# Side-chain swaps in an antibody Fv against Usher syndrome type-1G protein

The target is Usher syndrome type-1G protein: ETSPLETFLASLHMEDFAALLRQEKIDLEALMLCSDLDLRSISVPLGPREKILGAVRRRRQAMERPPALEDTEL

The starting Fv, numbered sequentially along each chain: VH: QVQLVQSGPEVKKPGASVKVSCKASGYTFTDYAISWVRQAPGQGLEWLGWIDPESGETNYAQKFQGRVTMTTDTSTSTASMELRSLRSDDTAVYYCARSPNYTLPSRGGIRFLRLDPWGQGTLVTVSS VL: DIQMTQSPVSLSASVGDRVTITCRASQSIENLLNWYQQKPGRAPKLLIYYAGFLHTGGPSRFSGRGSETEFSLTISSLQPEDFATYYCQQDNSERLTFGQGTKLEIK

Predicted structure:
């Protein structure tokens, strides 16, 4: 029932933006490509934009690292 | 929950036409585009084109220009693909798949075409 | 149209092996590359999107990397259910193209 997008936003306490993103046809996969320009263009305020984009960046970086390096640096 | 269910297999003779349908459920049909992809026996994947159910806009692969027509019926949440002037090398499994229906200003307005989910496939056999 | 070239075309490996499959684009596609897994008689399934994001519900042993023209899919420890054909697909134009596929077979 709960979409991957809603789950992602809930982890950031940004649930209130789920409807806006759905209205703009932005699913989770599209959100992973969004820049500040994209979120600003649909009127996401600066604070929430930075929080969402920070989480996107962290998720992208974690997936691009070799698994062995992830175990080495904590 | 999101499903694309396709019409059953078809057997056709060369020169005929075939129409494959794809019924969508579990999401708002007009929020996503529908792409069509085929796979000949033992071969890879070949894209035929997409249709935007909201606008009716289509984009066909150059190989199929003039032979393919894609349509949608929003009242039944159904996409259809018609391939005309069939040849034996059109024998393939034909898939519908859902693709995004948005653009991003930061990406120059390019439409994204990742495919999820896919229908179960429809075998079209063209033989004399 | 953007040409996608996969290598190897086929690969034999054992359960537990680490496997890497590559995909090369004829021009830069930034990070806009998707990977699909297809088992015999089944429709393809989205596995990795935009070079490195694992699709929801996908096994964590799959990872993707790359940008511009060079991309790879790695399976860190093969499981029996991973024997399938894998396709890359560029997502940087309105005209979608696939790699020719890599068939992963049990040794």
């Amino acid at each position: 029932e709960t979409s991957p997008l809603e789950t992602f936003l809930a982890s950031l306490h940004m649930e209130d933006f789920a409807a806006l993103l759905r209205q703009e046809k932005i699913d989770l996969e599209a959100l992973m490509l969004c820049s500040d320009l994209d979120l600003r263009s649909i009127s996401v305020p600066l604070g929430p934009r930075e929080k969402i984009l920070g989480a996107v960046r962290r998720r992208r970086q974690a997936m691009e690292r070799p698994p062995a390096l992830e175990d080495t640096e904590l | 929950q999101v499903q694309l269910v396709q019409s059953g297999p078809e057997v056709k003779k060369p020169g005929a036409s075939v129409k494959v349908s794809c019924k969508a459920s579990g999401y708002t049909f007009t929020d996503y585009a529908i792409s069509w992809v085929r796979q000949a026996p033992g071969q890879g994947l070949e894209w035929l084109g997409w249709i935007d159910p909201e606008s009716g806009e289509t984009n066909y692969a150059q190989k199929f220009q003039g032979r393919v027509t894609m349509t949608t019926d929003t009242s039944t949440s159904t996409a259809s693909m018609e391939l005309r002037s069939l040849r034996s090398d059109d024998t393939a499994v034909y898939y519908c798949a859902r693709s995004p229906n948005y653009t991003l200003p930061s990406r120059g307005g390019i439409r994204f075409l990742r495919l999820d989910p896919w229908g179960q496939g429809t075998l079209v056999t063209v033989s004399s | 149209d953007i040409q996608m070239t996969q290598s190897p075309v086929s690969l034999s490996a054992s359960v537990g092996d680490r496997v890497t499959i590559t995909c090369r684009a004829s021009q830069s596609i930034e990070n806009l590359l998707n990977w699909y897994q297809q088992k015999p008689g089944r429709a393809p399934k989205l596995l990795i999107y935009y070079a490195g994001f694992l699709h929801t519900g996908g096994p964590s042993r799959f990872s993707g990397r790359g940008s511009e023209t060079e991309f790879s899919l790695t399976i860190s420890s093969l499981q029996p259910e991973d024997f399938a054909t894998y396709y890359c697909q560029q997502d940087n134009s309105e005209r979608l193209t696939f790699g020719q596929g890599t068939k992963l077979e049990i040794k």

All structures and outcomes here come from computational predictions of the binding interface, not from measurements.

## 1. Heavy-chain N101P with light-chain L32F and F53R

The variant carrying heavy-chain N101P and light-chain L32F and F53R is predicted to lose affinity. In the parent, heavy-chain N101 only grazes target K25, light-chain L32 rests against target L33, and light-chain F53 lies across target M32, R59, R60 and M63. The mutant cannot be placed reliably on the target, so there are no new contacts to read. Proline might constrain CDR-H3, or the larger side chains might fit poorly, but we cannot separate these effects. The parent stays.

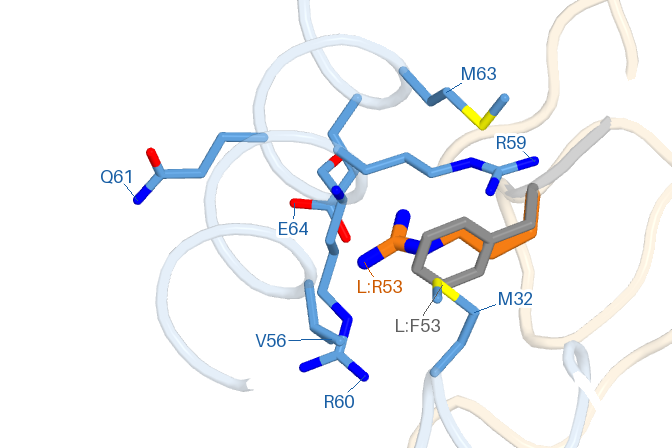
Light-chain F53R laid onto the parent's pose near target M32, R59, R60 and M63, with the old side chain gray, the new one orange and target residues blue. Each close-up shows one of several predicted models, with close polar atoms joined by dashes; a bond that most other predictions lack is treated as absent in the text.

## 2. Light-chain D91Y

With light-chain D91Y installed, the Fv is expected to be an equivalent binder. The aspartate, in CDR-L3, has no steady partner, whereas the tyrosine reaches target E29, leaning against it and forming a hydrogen bond. Meanwhile, light-chain Y49 loses touch with target M32. The gain and loss may cancel, and the swap is not kept.

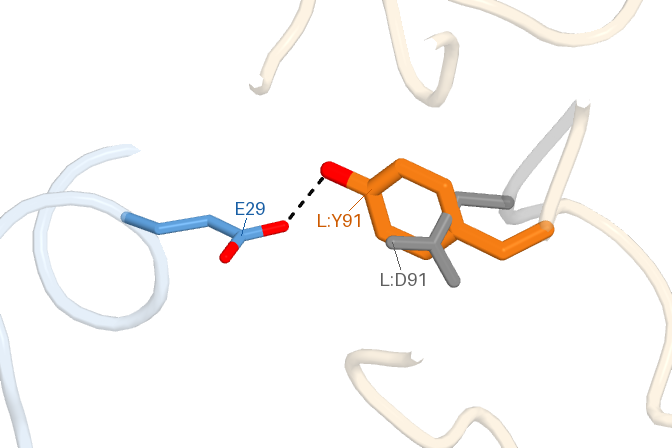
Light-chain D91Y beside target E29, with the parent laid onto the new pose.

## 3. Heavy-chain P105Y

With heavy-chain P105Y, predicted binding stays put. The parent's proline, in CDR-H3, sits against target L37. The mutant's pose is too uncertain to say what the tyrosine does, so the contacts offer no explanation, and this is weak evidence that a ring fits here. Proline stays.

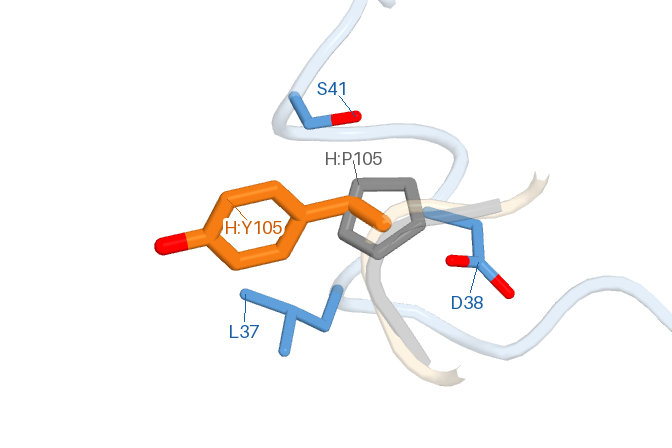
Heavy-chain P105Y near target L37, D38 and S41.

## 4. Light-chain F53R

On its own, light-chain F53R spares the computed affinity. This CDR-L2 position gives up its packing against target M32, R59, R60 and M63, and puts a positive charge near that of R60. Light-chain Y49 also loses target M32. Across the interface, however, heavy-chain T30 gains a backbone hydrogen bond to target K25 and heavy-chain N101 settles against the same lysine, perhaps compensating.

The phenyl ring thus looks dispensable, and this swap alone does not account for mutant 1. The parent is unchanged.

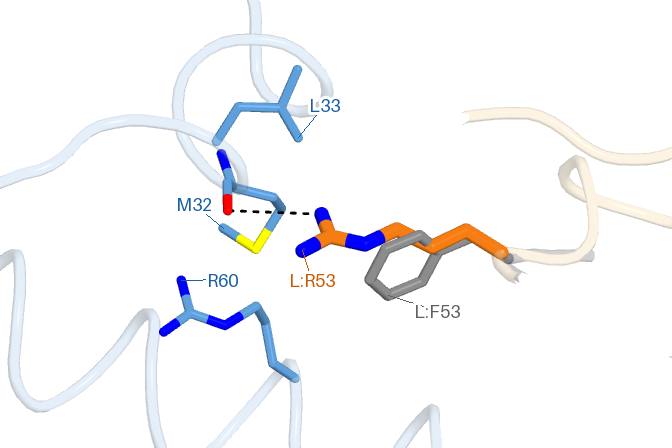
Light-chain F53R near target M32, L33 and R60, with the parent laid onto the new pose.

## 5. Heavy-chain F112L with light-chain N31K and F53K

With heavy-chain F112L and light-chain N31K and F53K, the Fv is predicted to grip the target worse. In the parent, heavy-chain F112 presses against target L33, light-chain N31 brushes it, and light-chain F53 covers the patch around target M32 and M63. No dependable pose emerges for the mutant. Adding lysines near an arginine-rich target helix could be unfavorable, as could trimming the cover over L33, but neither idea is tested separately. All three swaps are dropped.

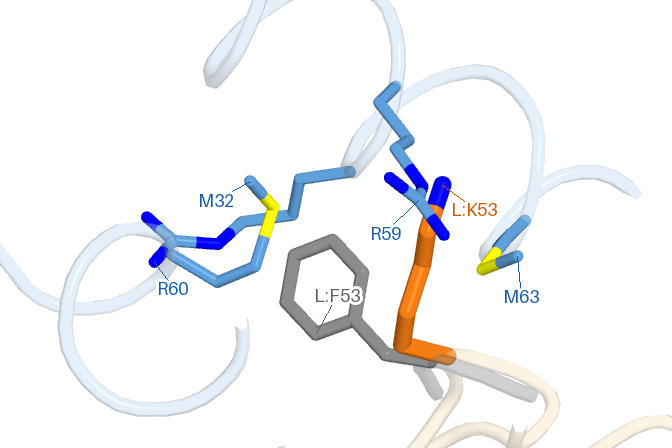
Light-chain F53K laid onto the parent's pose near target M32, R59, R60 and M63.

## 6. Heavy-chain T30W

With heavy-chain T30W, modelled binding comes out about equal to the parent's. The threonine in CDR-H1 only skims target K25, and the much larger tryptophan does no more. Elsewhere, light-chain F53 slips off target M63. Extra bulk at this rim position apparently finds nothing to bury, and the parent stays.

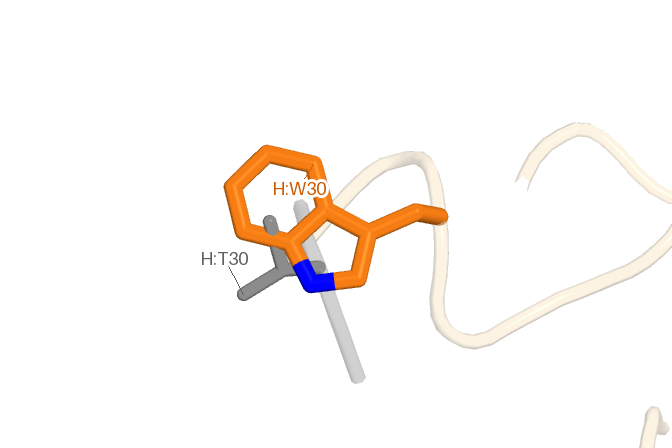
Heavy-chain T30W, with no target residue close enough to be drawn.

## 7. Light-chain Y49L

The light-chain Y49L variant keeps its predicted affinity. This framework tyrosine, just before CDR-L2, contacts target E29 and M32, while leucine holds on to E29 alone. The M32 contact also disappears in mutants 2 and 4 with no net computed cost, which suggests that it contributes little. Tyrosine is retained.

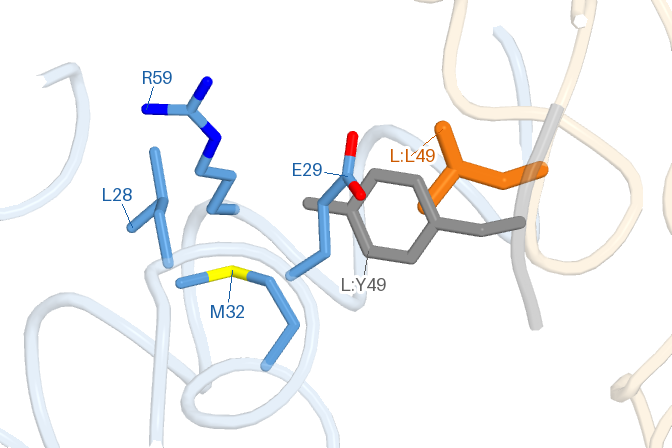
Light-chain Y49L near target L28, E29, M32 and R59.

## 8. Heavy-chain S106I with light-chain Y49S and F53I

With heavy-chain S106I and light-chain Y49S and F53I installed, the Fv is expected to be an inferior binder. Heavy-chain S106 in the parent hydrogen-bonds to target D38 through both its backbone and its hydroxyl, and isoleucine has no hydroxyl to offer. The light-chain swaps remove both rings that lie against target M32. Either loss could matter, but the mutant has no trustworthy pose and the cause remains open. The parent stays.

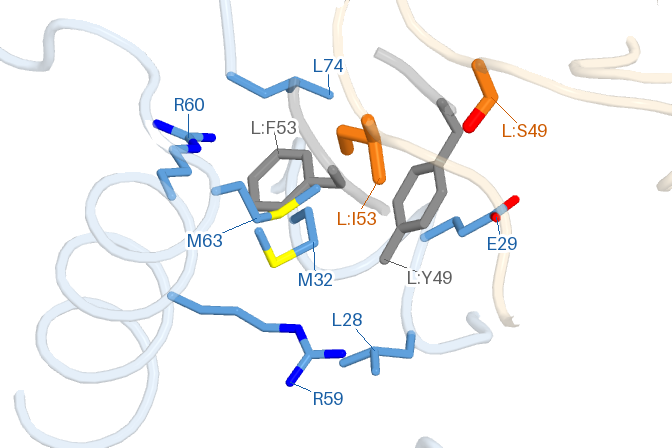
Light-chain F53I and Y49S near target L28, E29, M32, R59, R60 and M63.

## 9. Light-chain N31H, D91Y and R95P

With light-chain N31H, D91Y and R95P together, predicted binding goes up. The pose shifts, and position 31 in CDR-L1, which only brushed target L33 as asparagine, now nestles against target R60 and M63 and hydrogen-bonds to E64. Histidine suits such a mixed surface, offering a flat face and polar nitrogens. Light-chain Y91 again packs and hydrogen-bonds with target E29, where aspartate made no steady contact. Position 95 has no steady contact before or after.

Heavy-chain D31 gains a salt bridge to target K25, heavy-chain Y102 a hydrogen bond to target D27, and heavy-chain R107 a contact with target L33. Packing is lost between heavy-chain R114 and target E29, light-chain Y49 and target M32, and light-chain F53 and target R60.

Since D91Y alone was predicted to be neutral, the other swaps probably contribute, though none can be singled out. This mutant becomes the parent.

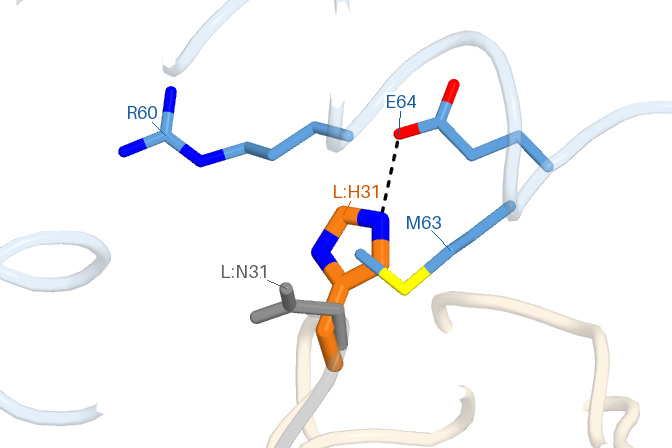
Light-chain N31H near target R60, M63 and E64, with the previous parent laid onto the new pose.

## 10. Heavy-chain P105I

The heavy-chain P105I mutation leaves computed affinity about where it was. Proline now lies against target L37 and D38. Isoleucine keeps the L37 contact and makes a backbone hydrogen bond to D38, plausibly through the amide hydrogen that proline lacks. Heavy-chain R107, though, loses its packing with target L33. It looks like an even trade, and proline stays.

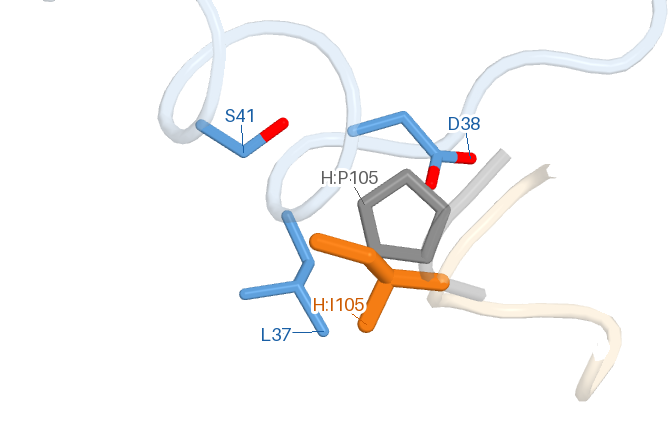
Heavy-chain P105I near target L37, D38 and S41.

## 11. Heavy-chain L104F

With heavy-chain L104F, the Fv is predicted to grip the target better. Leucine at this CDR-H3 position touches target L33 and D38. Phenylalanine keeps both and extends to A30 and C34, so the broader ring probably fills this largely nonpolar patch more completely.

The neighbors adjust too. Heavy-chain D31 closes in on target K25, and heavy-chain S106 on target L37. Heavy-chain Y102 trades its target D27 hydrogen bond and A30 contact for packing against I26. The swap is carried forward.

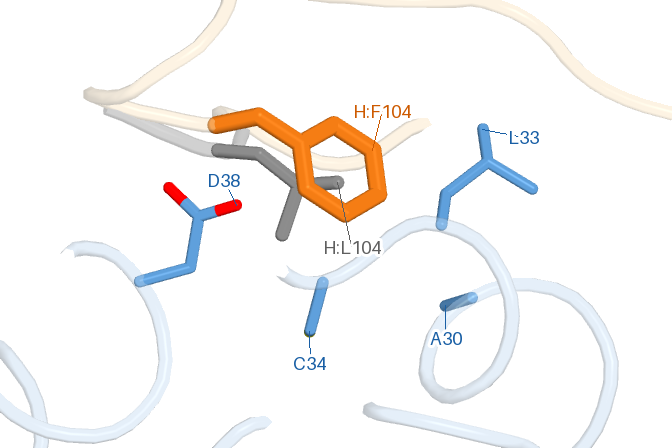
Heavy-chain L104F among target A30, L33, C34 and D38.

## 12. Heavy-chain P100R and P105A with light-chain Y49V

With heavy-chain P100R and P105A and light-chain Y49V, modelled binding comes out far weaker than the parent's. Before the swaps, heavy-chain P100 is at the edge of contact with target D27, heavy-chain P105 meets target L37, and light-chain Y49 meets target E29. Afterward, the complex cannot be modelled with confidence.

Positions 105 and 49 tolerated other single swaps, which casts some suspicion on P100R or on losing both CDR-H3 prolines at once. That is only an inference, since alanine and valine were never tried alone. The parent stays.

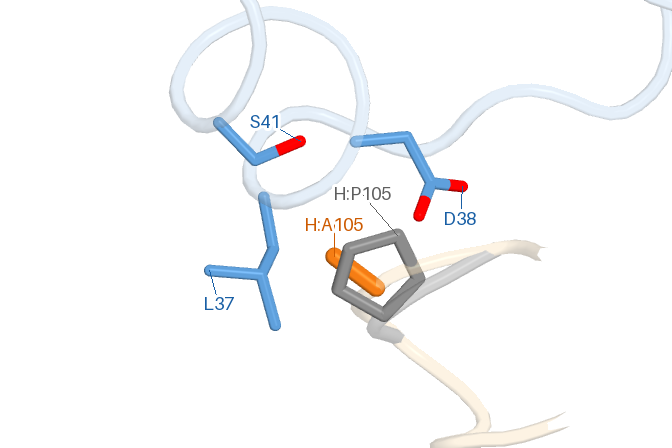
Heavy-chain P105A near target L37, D38 and S41.

## 13. Light-chain Y49F, F53W and Y91L

The light-chain Y49F, F53W and Y91L variant suffers a large loss of predicted affinity. Phenylalanine at 49 still meets target E29. Tryptophan at 53 keeps target M32, R59 and M63 but loses L28. Leucine at 91 gives up both the packing and the hydrogen bond with E29, so both tyrosine hydroxyls near that glutamate are gone.

Heavy-chain R107 loses its packing and hydrogen bond with target L33, and heavy-chain D31 its packing with target K25. A new salt bridge from heavy-chain E54 to K25 and a contact from heavy-chain F112 to L33 apparently do not compensate. Y91L is a plausible contributor, but it is not isolated. None of the swaps is kept.

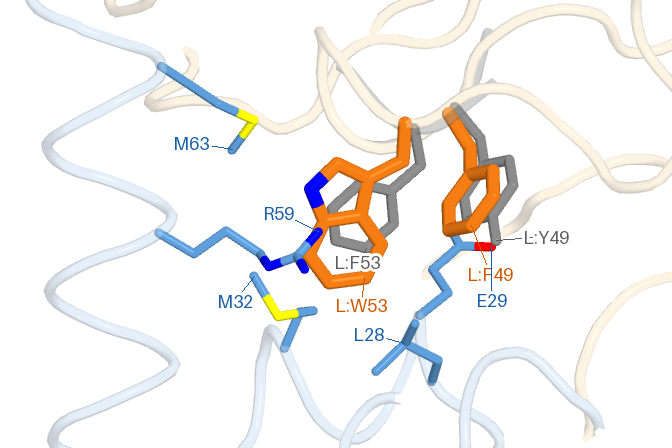
Light-chain F53W and Y49F near target L28, E29, M32, R59 and M63.

## 14. Light-chain Y50L

With light-chain Y50L installed, the Fv is expected to bind about as well as the parent. This CDR-L2 tyrosine lies against target M32, L33 and M63, and hydrogen-bonds to R60 and the M32 backbone. Leucine keeps only the packing with M32 and L33. Light-chain H31 also loses target M63, and heavy-chain R107 its packing with L33.

In return, heavy-chain Y102 gains contact with target K25 and A30 and a hydrogen bond to the K25 backbone. Either this offsets the losses or the nonpolar contact is what chiefly counts at position 50. Tyrosine stays.

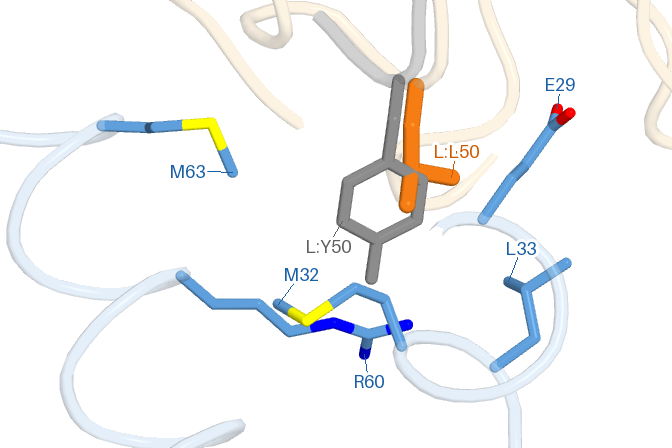
Light-chain Y50L near target M32, L33, R60 and M63.

## 15. Light-chain F53L

With light-chain F53L, predicted binding goes up. Phenylalanine spans target L28, M32, R59 and M63, whereas leucine touches just L28 and M63. Heavy-chain R114, meanwhile, gains a backbone hydrogen bond with target E29.

The shorter contact list at 53 does not explain the result. Perhaps a compact nonpolar side chain lets the partners settle more comfortably around E29, which would fit with the long, charged arginine bringing no predicted gain in an earlier parent. Leucine is carried forward.

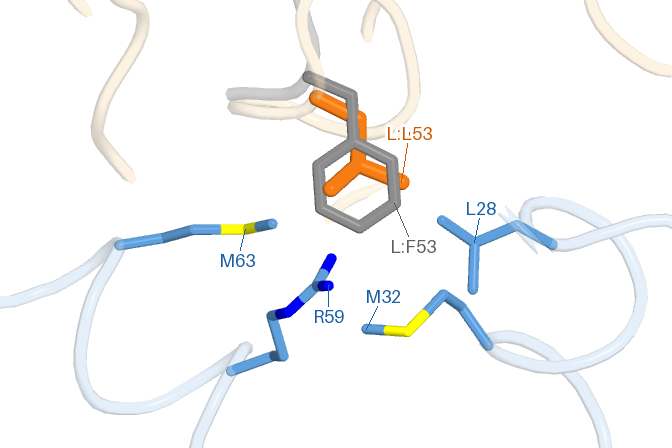
Light-chain F53L near target L28, M32, R59 and M63.

## 16. Heavy-chain F104L, F112I and D116A

Together, heavy-chain F104L, F112I and D116A compromise the computed affinity. Back as leucine, position 104 retains target L33 and D38 but loses A30 and C34. Positions 112 and 116 have no steady target contact before or after. Heavy-chain S106 loses its hydrogen bond to target S35 and its contact with L37, and heavy-chain R107 no longer bonds to the target L33 backbone.

This mirrors mutant 11, making F104L the likeliest cause, although the other swaps could affect the loop's shape. The parent stays.

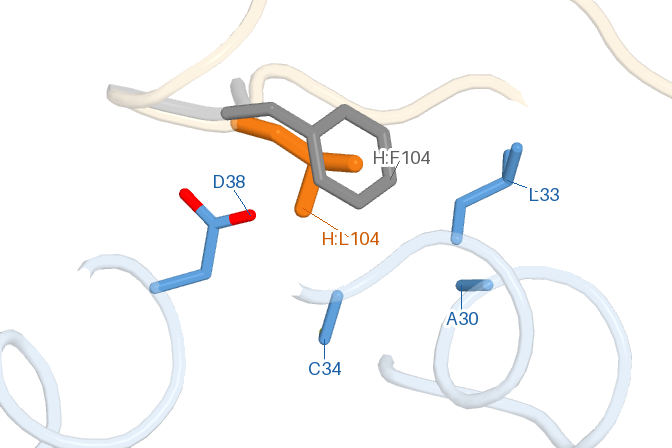
Heavy-chain F104L among target A30, L33, C34 and D38.

## The best design and what the target wants

The best design is mutant 15, which carries heavy-chain L104F and light-chain N31H, F53L, D91Y and R95P. It has a confidently modelled interface and is predicted to bind far better than the starting Fv.

Its sequence is: VH: QVQLVQSGPEVKKPGASVKVSCKASGYTFTDYAISWVRQAPGQGLEWLGWIDPESGETNYAQKFQGRVTMTTDTSTSTASMELRSLRSDDTAVYYCARSPNYTFPSRGGIRFLRLDPWGQGTLVTVSS VL: DIQMTQSPVSLSASVGDRVTITCRASQSIEHLLNWYQQKPGRAPKLLIYYAGLLHTGGPSRFSGRGSETEFSLTISSLQPEDFATYYCQQYNSEPLTFGQGTKLEIK

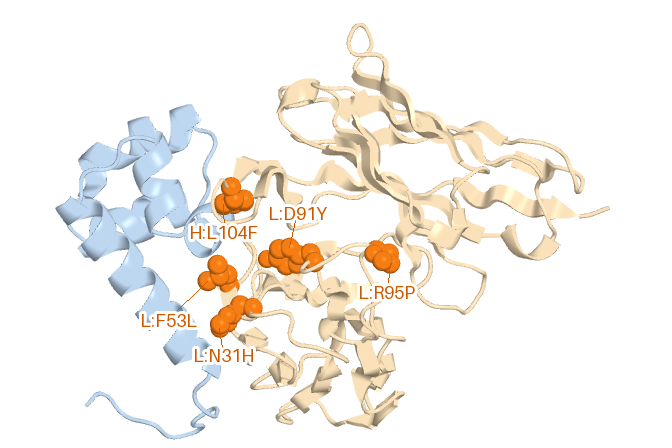
The whole final complex, with the target pale blue, the binder pale orange and side chains that differ from the start as orange spheres.

The predictions favor nonpolar cover over the target's L28–C34 stretch. The clearest preferences, each shown by a single swap, are an aromatic ring at heavy-chain 104, over target A30, L33 and C34, and a compact leucine at light-chain 53, against target L28 and M63. Light-chain L32 and Y50 add cover over target L33.

Around that patch, the favored model supplies matching polar partners. Heavy-chain R114 forms salt bridges with target D27 and E29, and light-chain Y91 hydrogen-bonds to E29. Heavy-chain D31 pairs with target K25, and the small, polar heavy-chain S106 bonds to target S35 and D38. Light-chain H31 engages target R60, M63 and E64, with light-chain framework residues 65–67 extending the contact along that helix's end. H31 and Y91 are supported only as a set with light-chain P95.

The predictions give no reward for bulk at heavy-chain 30, arginine at light-chain 53, or the single swaps tried at heavy-chain 105 and light-chain 49 and 50. They argue against shrinking heavy-chain F104 and, more tentatively because the swaps came in groups, against removing hydroxyls near target E29 and D38, adding lysines near target R60, or changing the CDR-H3 backbone at heavy-chain 100 and 101.